The starting design is a nanobody modelled against an Activator of Hsp90 ATPase homologue 1/2-like C-terminal domain-containing protein from unclassified Mycoplasmatota. It sits across a surface formed by strands, loops and a helix, using its three CDR loops and part of its framework.

Target sequence: MMKYKVDLLIDAPIEDVFELYTTQEHFENWEIGLKRIESEVLDIFSKDSVSYLIFDNHGQEMKMKMTIKDKIEPDYLDVVYEVAGAYNRCKNKFFQENGQTLWVMDVEFVFDKDMGIPIERFIEKTKSGMDIFKHYVIEQQMKK

Starting nanobody: EVQLVESGGGLVQAGGSLRLSCVASGIISELAVRAWYRQPPGNERDWVATIIATRLLYADSVKGRFTVSRDNAKNTLYLQMNSLEPEDTATYYCWDAVNDIWGQGTLVTVSS

Predicted complex (target, then binder):
Amino acid sequence: MMKYKVDLLIDAPIEDVFELYTTQEHFENWEIGLKRIESEVLDIFSKDSVSYLIFDNHGQEMKMKMTIKDKIEPDYLDVVYEVAGAYNRCKNKFFQENGQTLWVMDVEFVFDKDMGIPIERFIEKTKSGMDIFKHYVIEQQMKK
Amino acid sequence: EVQLVESGGGLVQAGGSLRLSCVASGIISELAVRAWYRQPPGNERDWVATIIATRLLYADSVKGRFTVSRDNAKNTLYLQMNSLEPEDTATYYCWDAVNDIWGQGTLVTVSS
Repeated sequence: MMKYKVDLLIDAPIEDVFELYTTQEHFENWEIGLKRIESEVLDIFSKDSVSYLIFDNHGQEMKMKMTIKDKIEPDYLDVVYEVAGAYNRCKNKFFQENGQTLWVMDVEFVFDKDMGIPIERFIEKTKSGMDIFKHYVIEQQMKK
Repeated sequence: EVQLVESGGGLVQAGGSLRLSCVASGIISELAVRAWYRQPPGNERDWVATIIATRLLYADSVKGRFTVSRDNAKNTLYLQMNSLEPEDTATYYCWDAVNDIWGQGTLVTVSS
């Protein structure tokens, strides 16, 4: 089991950040490689919803199960992502900081087998993904 | 039963390139977690690169020089190795984390 925290400051109000993070249309725009979402519910970010994310993973489709464990507007989203052999839970916390939003992600990975991968590699990928969303938020702010 | 067979190893001069292949036979029900490891002569097995779902992860020593890819139609995982250095000399193994299965390894020798 691997656990770590990453934080990032976004130059936007908490309500704007949270809305962009929890809106399917926006999620489909910023999430790299996401081809489509298969879901039986209208709001894929509603508490207890289960959806399947279909990615273009380096030349093939890959299906990832996404479960929303909890959502508290405007400052908390608890999400589980699952594929065969790997479980990833992300508890997203948002804090209003002088007109900006501090985004803190508590990350947990559970693997079926220990892979001996340094935790820094996972932290780097998490930060990279958070930066992508941050840039998307800034772009959306400019369109207003 | 799933078996993994690596190929593509050989002798190459420093600065050169090689592409390793890992062919899986049998039914691979999930391709979410697969990896490359290497064992330098006289040393322990070291992690090289992993695919976990959509994440590509590389050891610092190979980042920027090695690229993992796959061909789903051929059940093949690739390791493209560029700008090879003598320190890359090792037996390279592929691993399927879901089934906990290793290949036999393929030897890569990088000469100066």

All structures and effects described here are predictions from modelling, and none has been checked in the laboratory. Residues are numbered sequentially along each chain, without an antibody numbering scheme.

The nanobody's CDR2 makes the broadest contact, running from the target's strand residues F55 and M62 to helix residues R121, F122 and K125. CDR1 lies by target V83 and M115, and CDR3 by A84, K113 and M115. In the framework, Y37 hydrogen-bonds to the backbone of target M115, W47 leans on I117, P118 and R121, and D60 and K63 form salt bridges with R121 and E124, respectively. Every substitution is made in the nanobody, and each variant is compared with the template, meaning the best design so far.

We begin with E30→L in CDR1, where the glutamate only grazes target A84. The variant scores below the template. It yields no reliable binding pose, so the leucine's contacts cannot be read. A residue at the rim probably faces water, which would suit a carboxylate better than a hydrocarbon, but the old contact explains little.

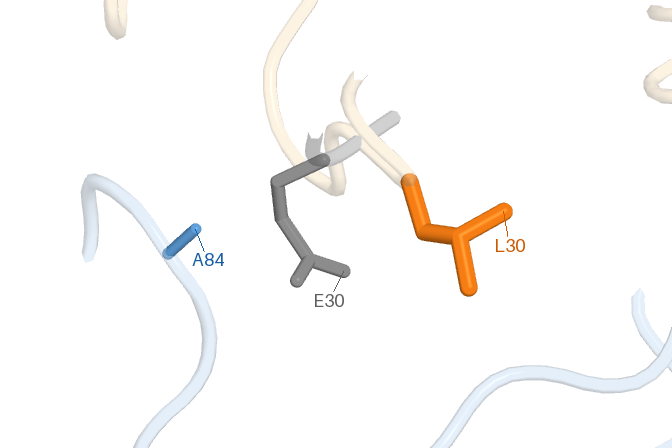
E30→L beside target A84, with the old side chain in gray, the new one in orange and target residues in blue. Only one of the repeated predictions is pictured each time, with dashes for its possible hydrogen bonds; the text goes by what most predictions agree on, which may be fewer bonds.

L57→N alters a CDR2 leucine that nestles among target I117, R121, F122 and K125. This is predicted to be very harmful, and the model cannot place the variant with confidence. Arginine and lysine have long hydrocarbon stems, so this site is greasier than its charges suggest. A short, polar amide probably covers it poorly.

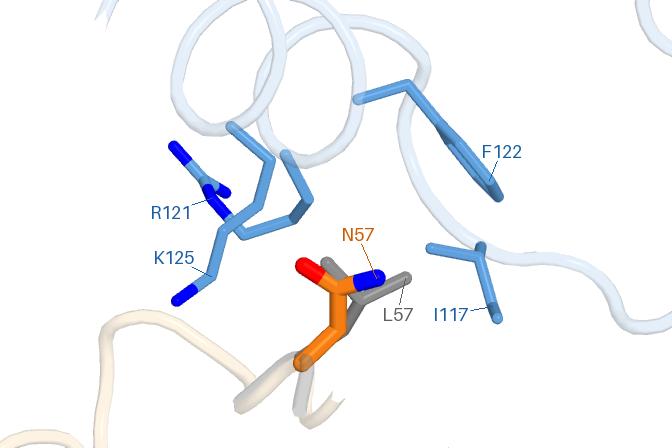
L57→N, superimposed on the template's pose, with target I117, R121, F122 and K125.

Next, A32→Y is combined with I52→F. The CDR1 alanine touches target V83, and the CDR2 isoleucine lies against F111, M115 and F122. By the score, the variant is far inferior. No dependable pose emerges. Either aromatic ring could be too large for its space, and we cannot tell which is responsible.

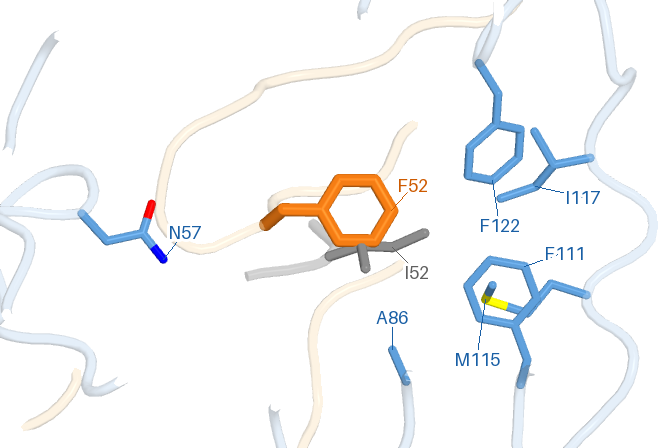
I52→F, overlaid on the template's pose, with target N57, A86, F111, M115, I117 and F122.

In CDR3, W95→M replaces a tryptophan resting against target K113 and M115. The variant scores below the template, and its placement is uncertain. Methionine is also hydrophobic, but its thin, flexible chain may be a poor stand-in for a broad, rigid ring.

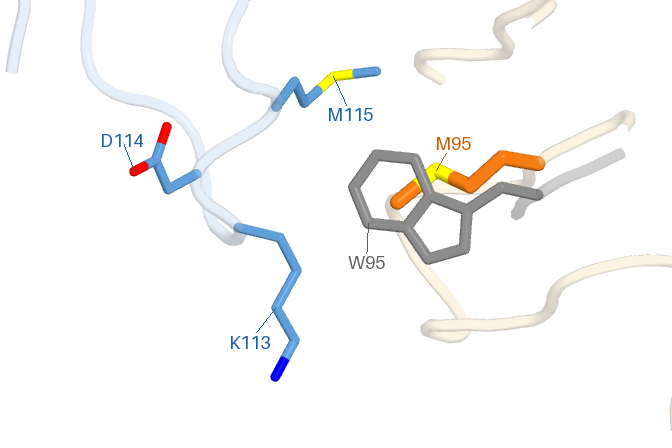
W95→M with target K113, D114 and M115.

I52→A trims the isoleucine that contacts target F111, M115 and F122. The score falls far below the template's, and again there is no trustworthy pose. A lone methyl group would leave much of this hydrophobic patch uncovered. Because the substitution is made alone, it is good evidence that the side chain of I52 matters.

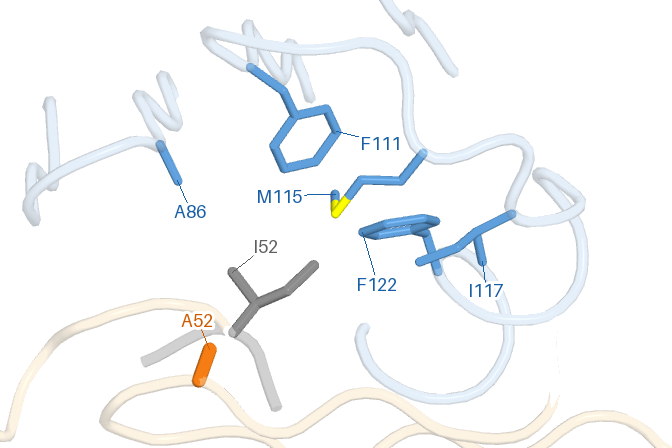
I52→A, set onto the template's pose, with target A86, F111, M115, I117 and F122.

A53→G removes a methyl group that touches target M62 and V83, from a residue whose backbone hydrogen-bonds to target N57. This small change is predicted to be very harmful. The complex cannot be modelled reliably. Glycine could still make the backbone bond, so the likelier costs are lost packing and a floppier CDR2.

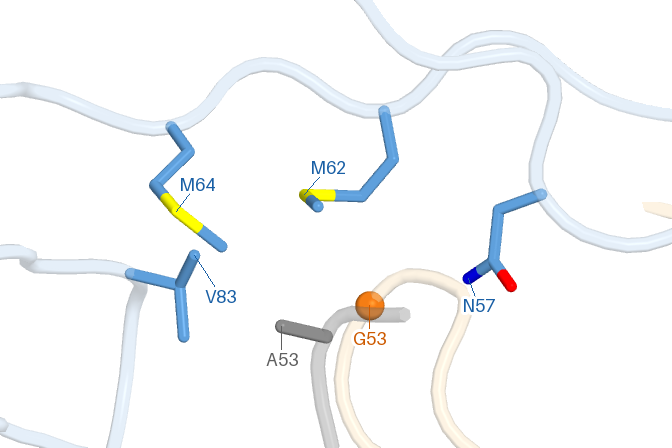
A53→G, superimposed on the template's pose, with target N57, M62, M64 and V83.

R55→M changes a CDR2 arginine lying against target F109 and K125. The variant scores far above the template. Methionine keeps both contacts and also reaches target F122. It probably supplies a long, flexible chain suited to the aromatic rings, without putting a positive charge beside a lysine. M55 is carried forward in the new template.

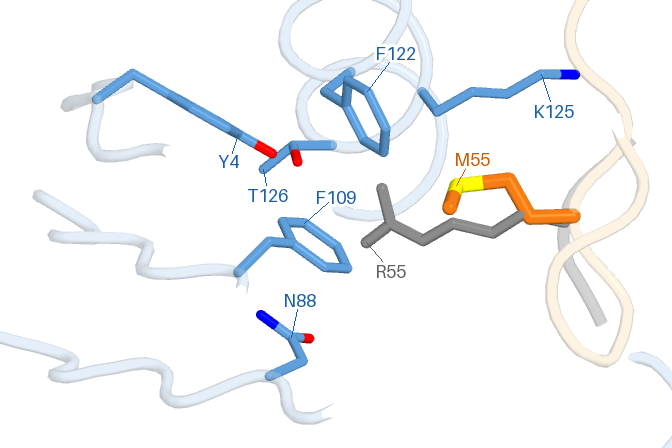
R55→M with target Y4, N88, F109, F122, K125 and T126.

L57→F puts a ring in place of the leucine among target I117, R121, F122 and K125. It is predicted to be harmless, scoring about level with the template. Phenylalanine meets the same residues, and nanobody Y58 gains a backbone hydrogen bond to R121. However, nanobody W47 loses touch with P118 and R121, and the salt bridge from K63 to target E124 disappears. Taken with the asparagine result, this suggests that the site wants a sizeable hydrophobe and is flexible about its shape. The template keeps leucine.

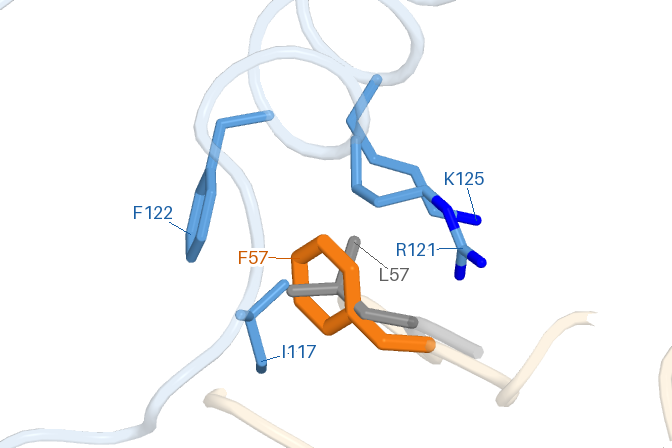
L57→F with target I117, R121, F122 and K125.

Now consider A53→V together with L56→W. The alanine touches target M62 and V83, while the leucine makes a backbone hydrogen bond to K125. The pair is inferior by the score. Valine keeps V83 but trades M62 for M64, and tryptophan lies against target N57 and H58, without the bond to K125. The added bulk may shift CDR2, though neither substitution can be blamed individually.

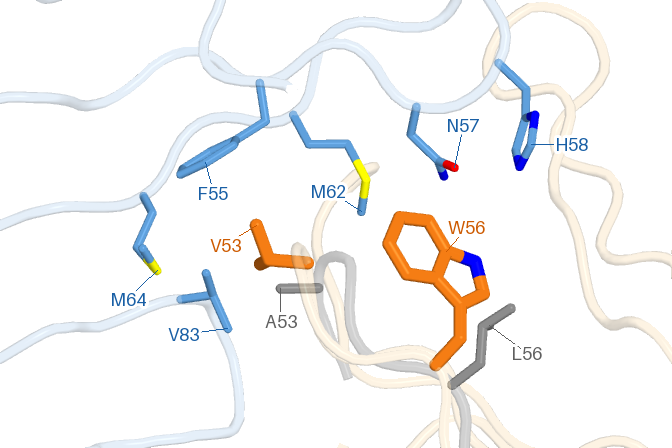
A53→V and L56→W with target F55, N57, H58, M62, M64 and V83.

T54→Q and D100→S affect different loops. The CDR2 threonine touches target F55, and the CDR3 aspartate lies against K113 and forms a salt bridge with it. The score is essentially unchanged. Glutamine keeps F55 and adds contact with target N57, including a backbone hydrogen bond, whereas serine only brushes K113. A gain may offset a loss, or both changes may matter little. Neither is kept.

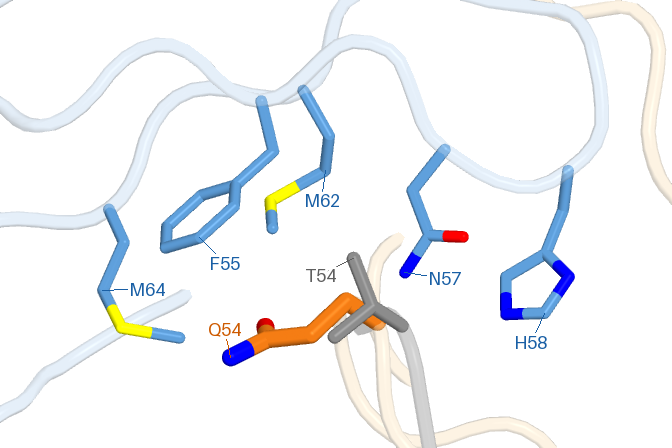
T54→Q with target F55, N57, H58, M62 and M64.

V33→Y enlarges a CDR1 valine that, in this template, touches target G85 and M115. The substitution is predicted to be harmful. Tyrosine stays by G85 but meets F111 instead of M115. Its long, rigid ring and polar tip may fit here less well than a compact aliphatic group.

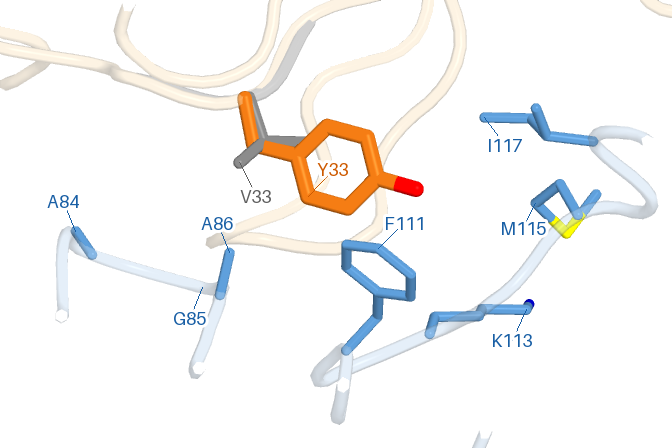
V33→Y with target A84, G85, A86, F111, K113, M115 and I117.

A32→Q with T54→S changes the alanine against target V83 and the threonine against target F55. This variant scores below the template. Glutamine reaches M62 as well as V83, while serine leaves F55 and makes only glancing contact with target N57 and M62. Losing the contact with F55 could be the cost, as could crowding a long polar group against hydrophobic residues.

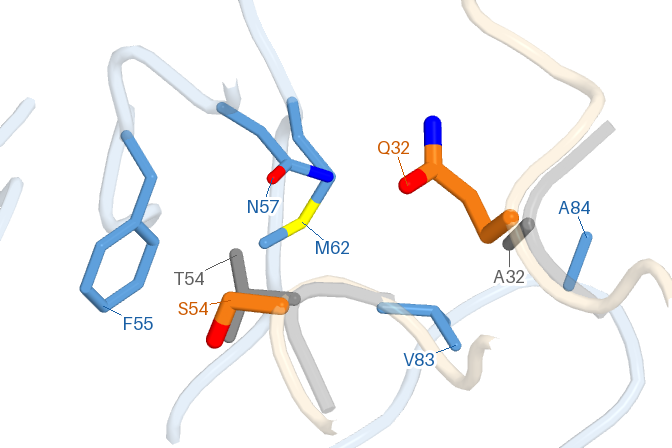
A32→Q and T54→S with target F55, N57, M62, V83 and A84.

L31→R and A32→S are neighbours in CDR1. The leucine has no consistent target contact, and the alanine touches target V83. Together the substitutions are superior by the score. Arginine merely skims target Q60, while serine keeps V83 and adds a hydrogen bond to the backbone of A84. That bond is an appealing explanation, since a hydroxyl adds little bulk, but replacing a probably exposed leucine could also help. Both substitutions enter the template.

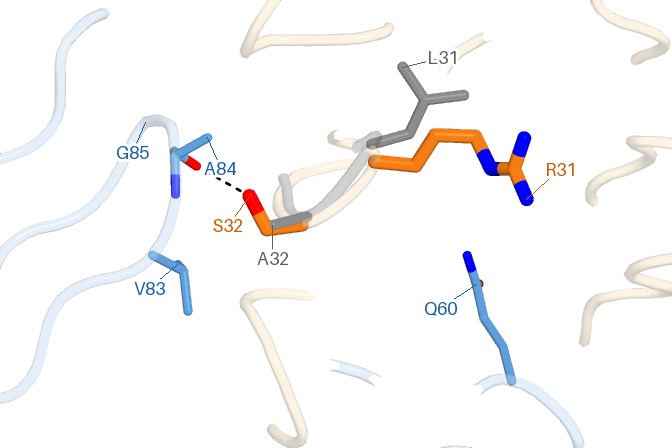
L31→R and A32→S with target Q60, V83, A84 and G85.

A53→F places a ring at the alanine that touches target M62 and V83 and bonds through its backbone to N57. The variant scores far below the template. Phenylalanine keeps the backbone bond and contacts target M64, Y81, E82, V83, A86, Y87, N88 and F109, while nanobody I52 gains A86. Yet nanobody E30 loses A84, and S32 loses both V83 and its hydrogen bond. The ring appears to wedge in at CDR1's expense, a reminder that more contacts need not mean a better fit.

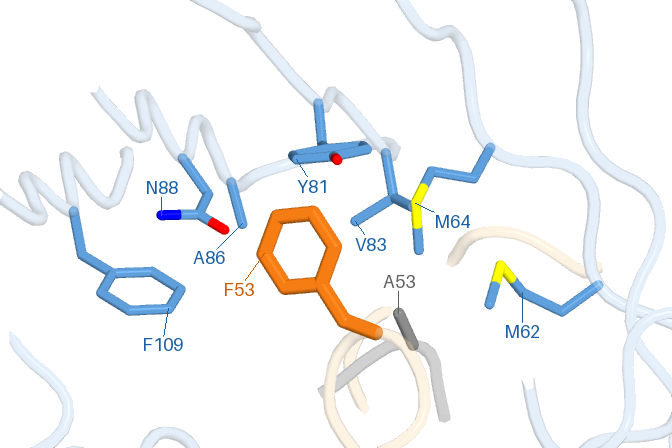
A53→F with target M62, M64, Y81, V83, A86, N88 and F109.

V33→I adds one carbon to the valine, which now contacts only target G85. The change is predicted to be helpful. Isoleucine has the same partner, so the contacts do not explain the gain. It may fill the space slightly more fully while staying compact and nonpolar, unlike tyrosine. I33 joins the template.

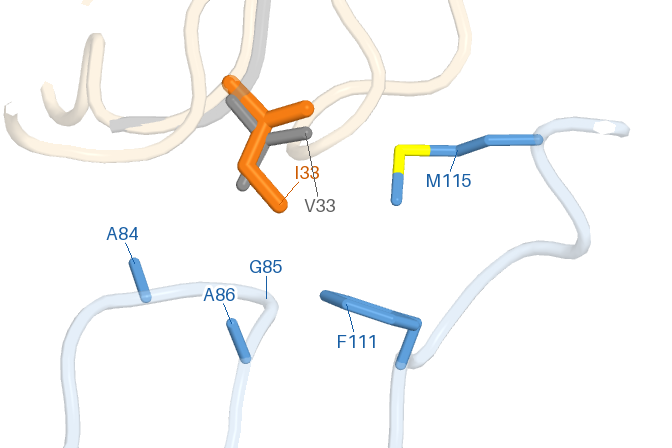
V33→I with target A84, G85, A86, F111 and M115.

T54→V swaps a hydroxyl for a methyl on the threonine beside target F55. The variant and template score about the same. Valine preserves that contact, suggesting that the hydroxyl is dispensable. Every tolerated residue here touches F55, whereas serine did not, although it was tried only with a second change. Threonine stays.

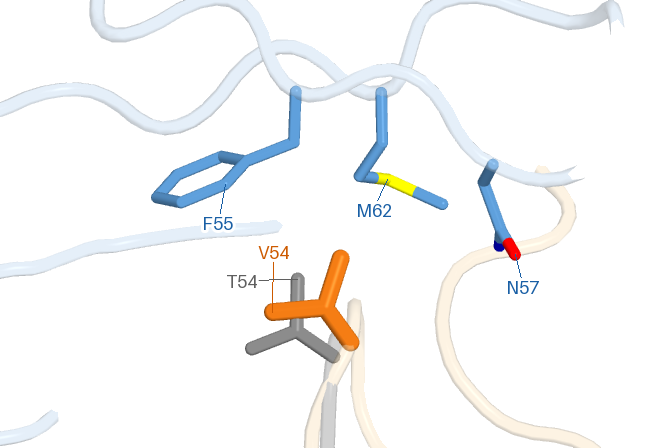
T54→V with target F55, N57 and M62.

E30→V is paired with A53→F. The glutamate now rests against target A84, and the alanine still meets M62, V83 and N57. The combination is far inferior by the score. Valine finds no steady partner, and phenylalanine makes the same extensive contacts as before. Nanobody S32 again loses V83 and its bond to A84, while I52 gains A86 but loses F122. Since A53→F alone was very harmful, it probably accounts for much of this result, and the effect of E30→V remains unclear.

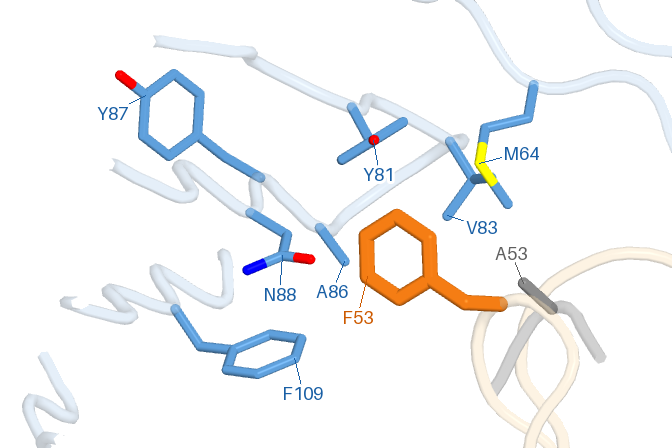
A53→F with target M64, Y81, V83, A86, Y87, N88 and F109.

The best design overall carries L31→R, A32→S, V33→I and R55→M. It scores far above the starting design, and its interface is predicted with confidence.

Final nanobody: EVQLVESGGGLVQAGGSLRLSCVASGIISERSIRAWYRQPPGNERDWVATIIATMLLYADSVKGRFTVSRDNAKNTLYLQMNSLEPEDTATYYCWDAVNDIWGQGTLVTVSS

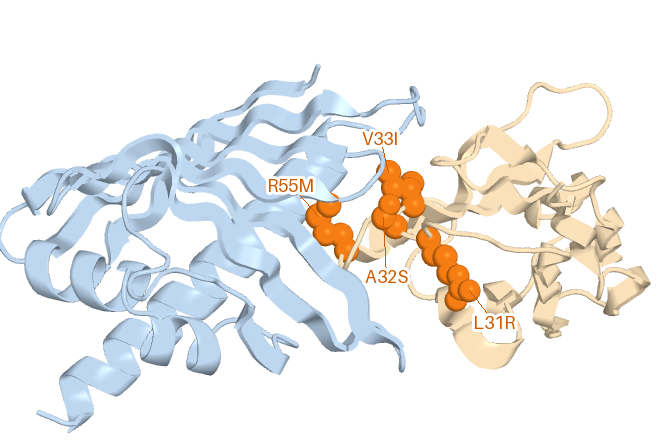
The whole final complex, with the target in pale blue, the nanobody in pale orange and side chains that differ from the start as orange spheres.

What does this target want from a binder? The predictions favor a well-fitted hydrophobic CDR2: isoleucine at 52 against target F111, M115 and F122, methionine at 55 against F109, F122 and K125, and leucine or phenylalanine at 57 between I117 and the helix. Nanobody position 53 does best with alanine, and 54 accepts threonine or valine against target F55.

Around this core, the predictions favor glutamate at nanobody position 30, arginine at 31 paired with a serine at 32 that bonds to the target backbone, isoleucine at 33 and tryptophan at 95. The framework contacts of Y37, W47, D60 and K63 persist in the best design, but were never probed by substitution. The changes predicted to be worth avoiding are a positive charge at 55, a small polar residue at 57, shrinking 52 or 95, glycine at 53, leucine at 30, and aromatic bulk at 33 or 53.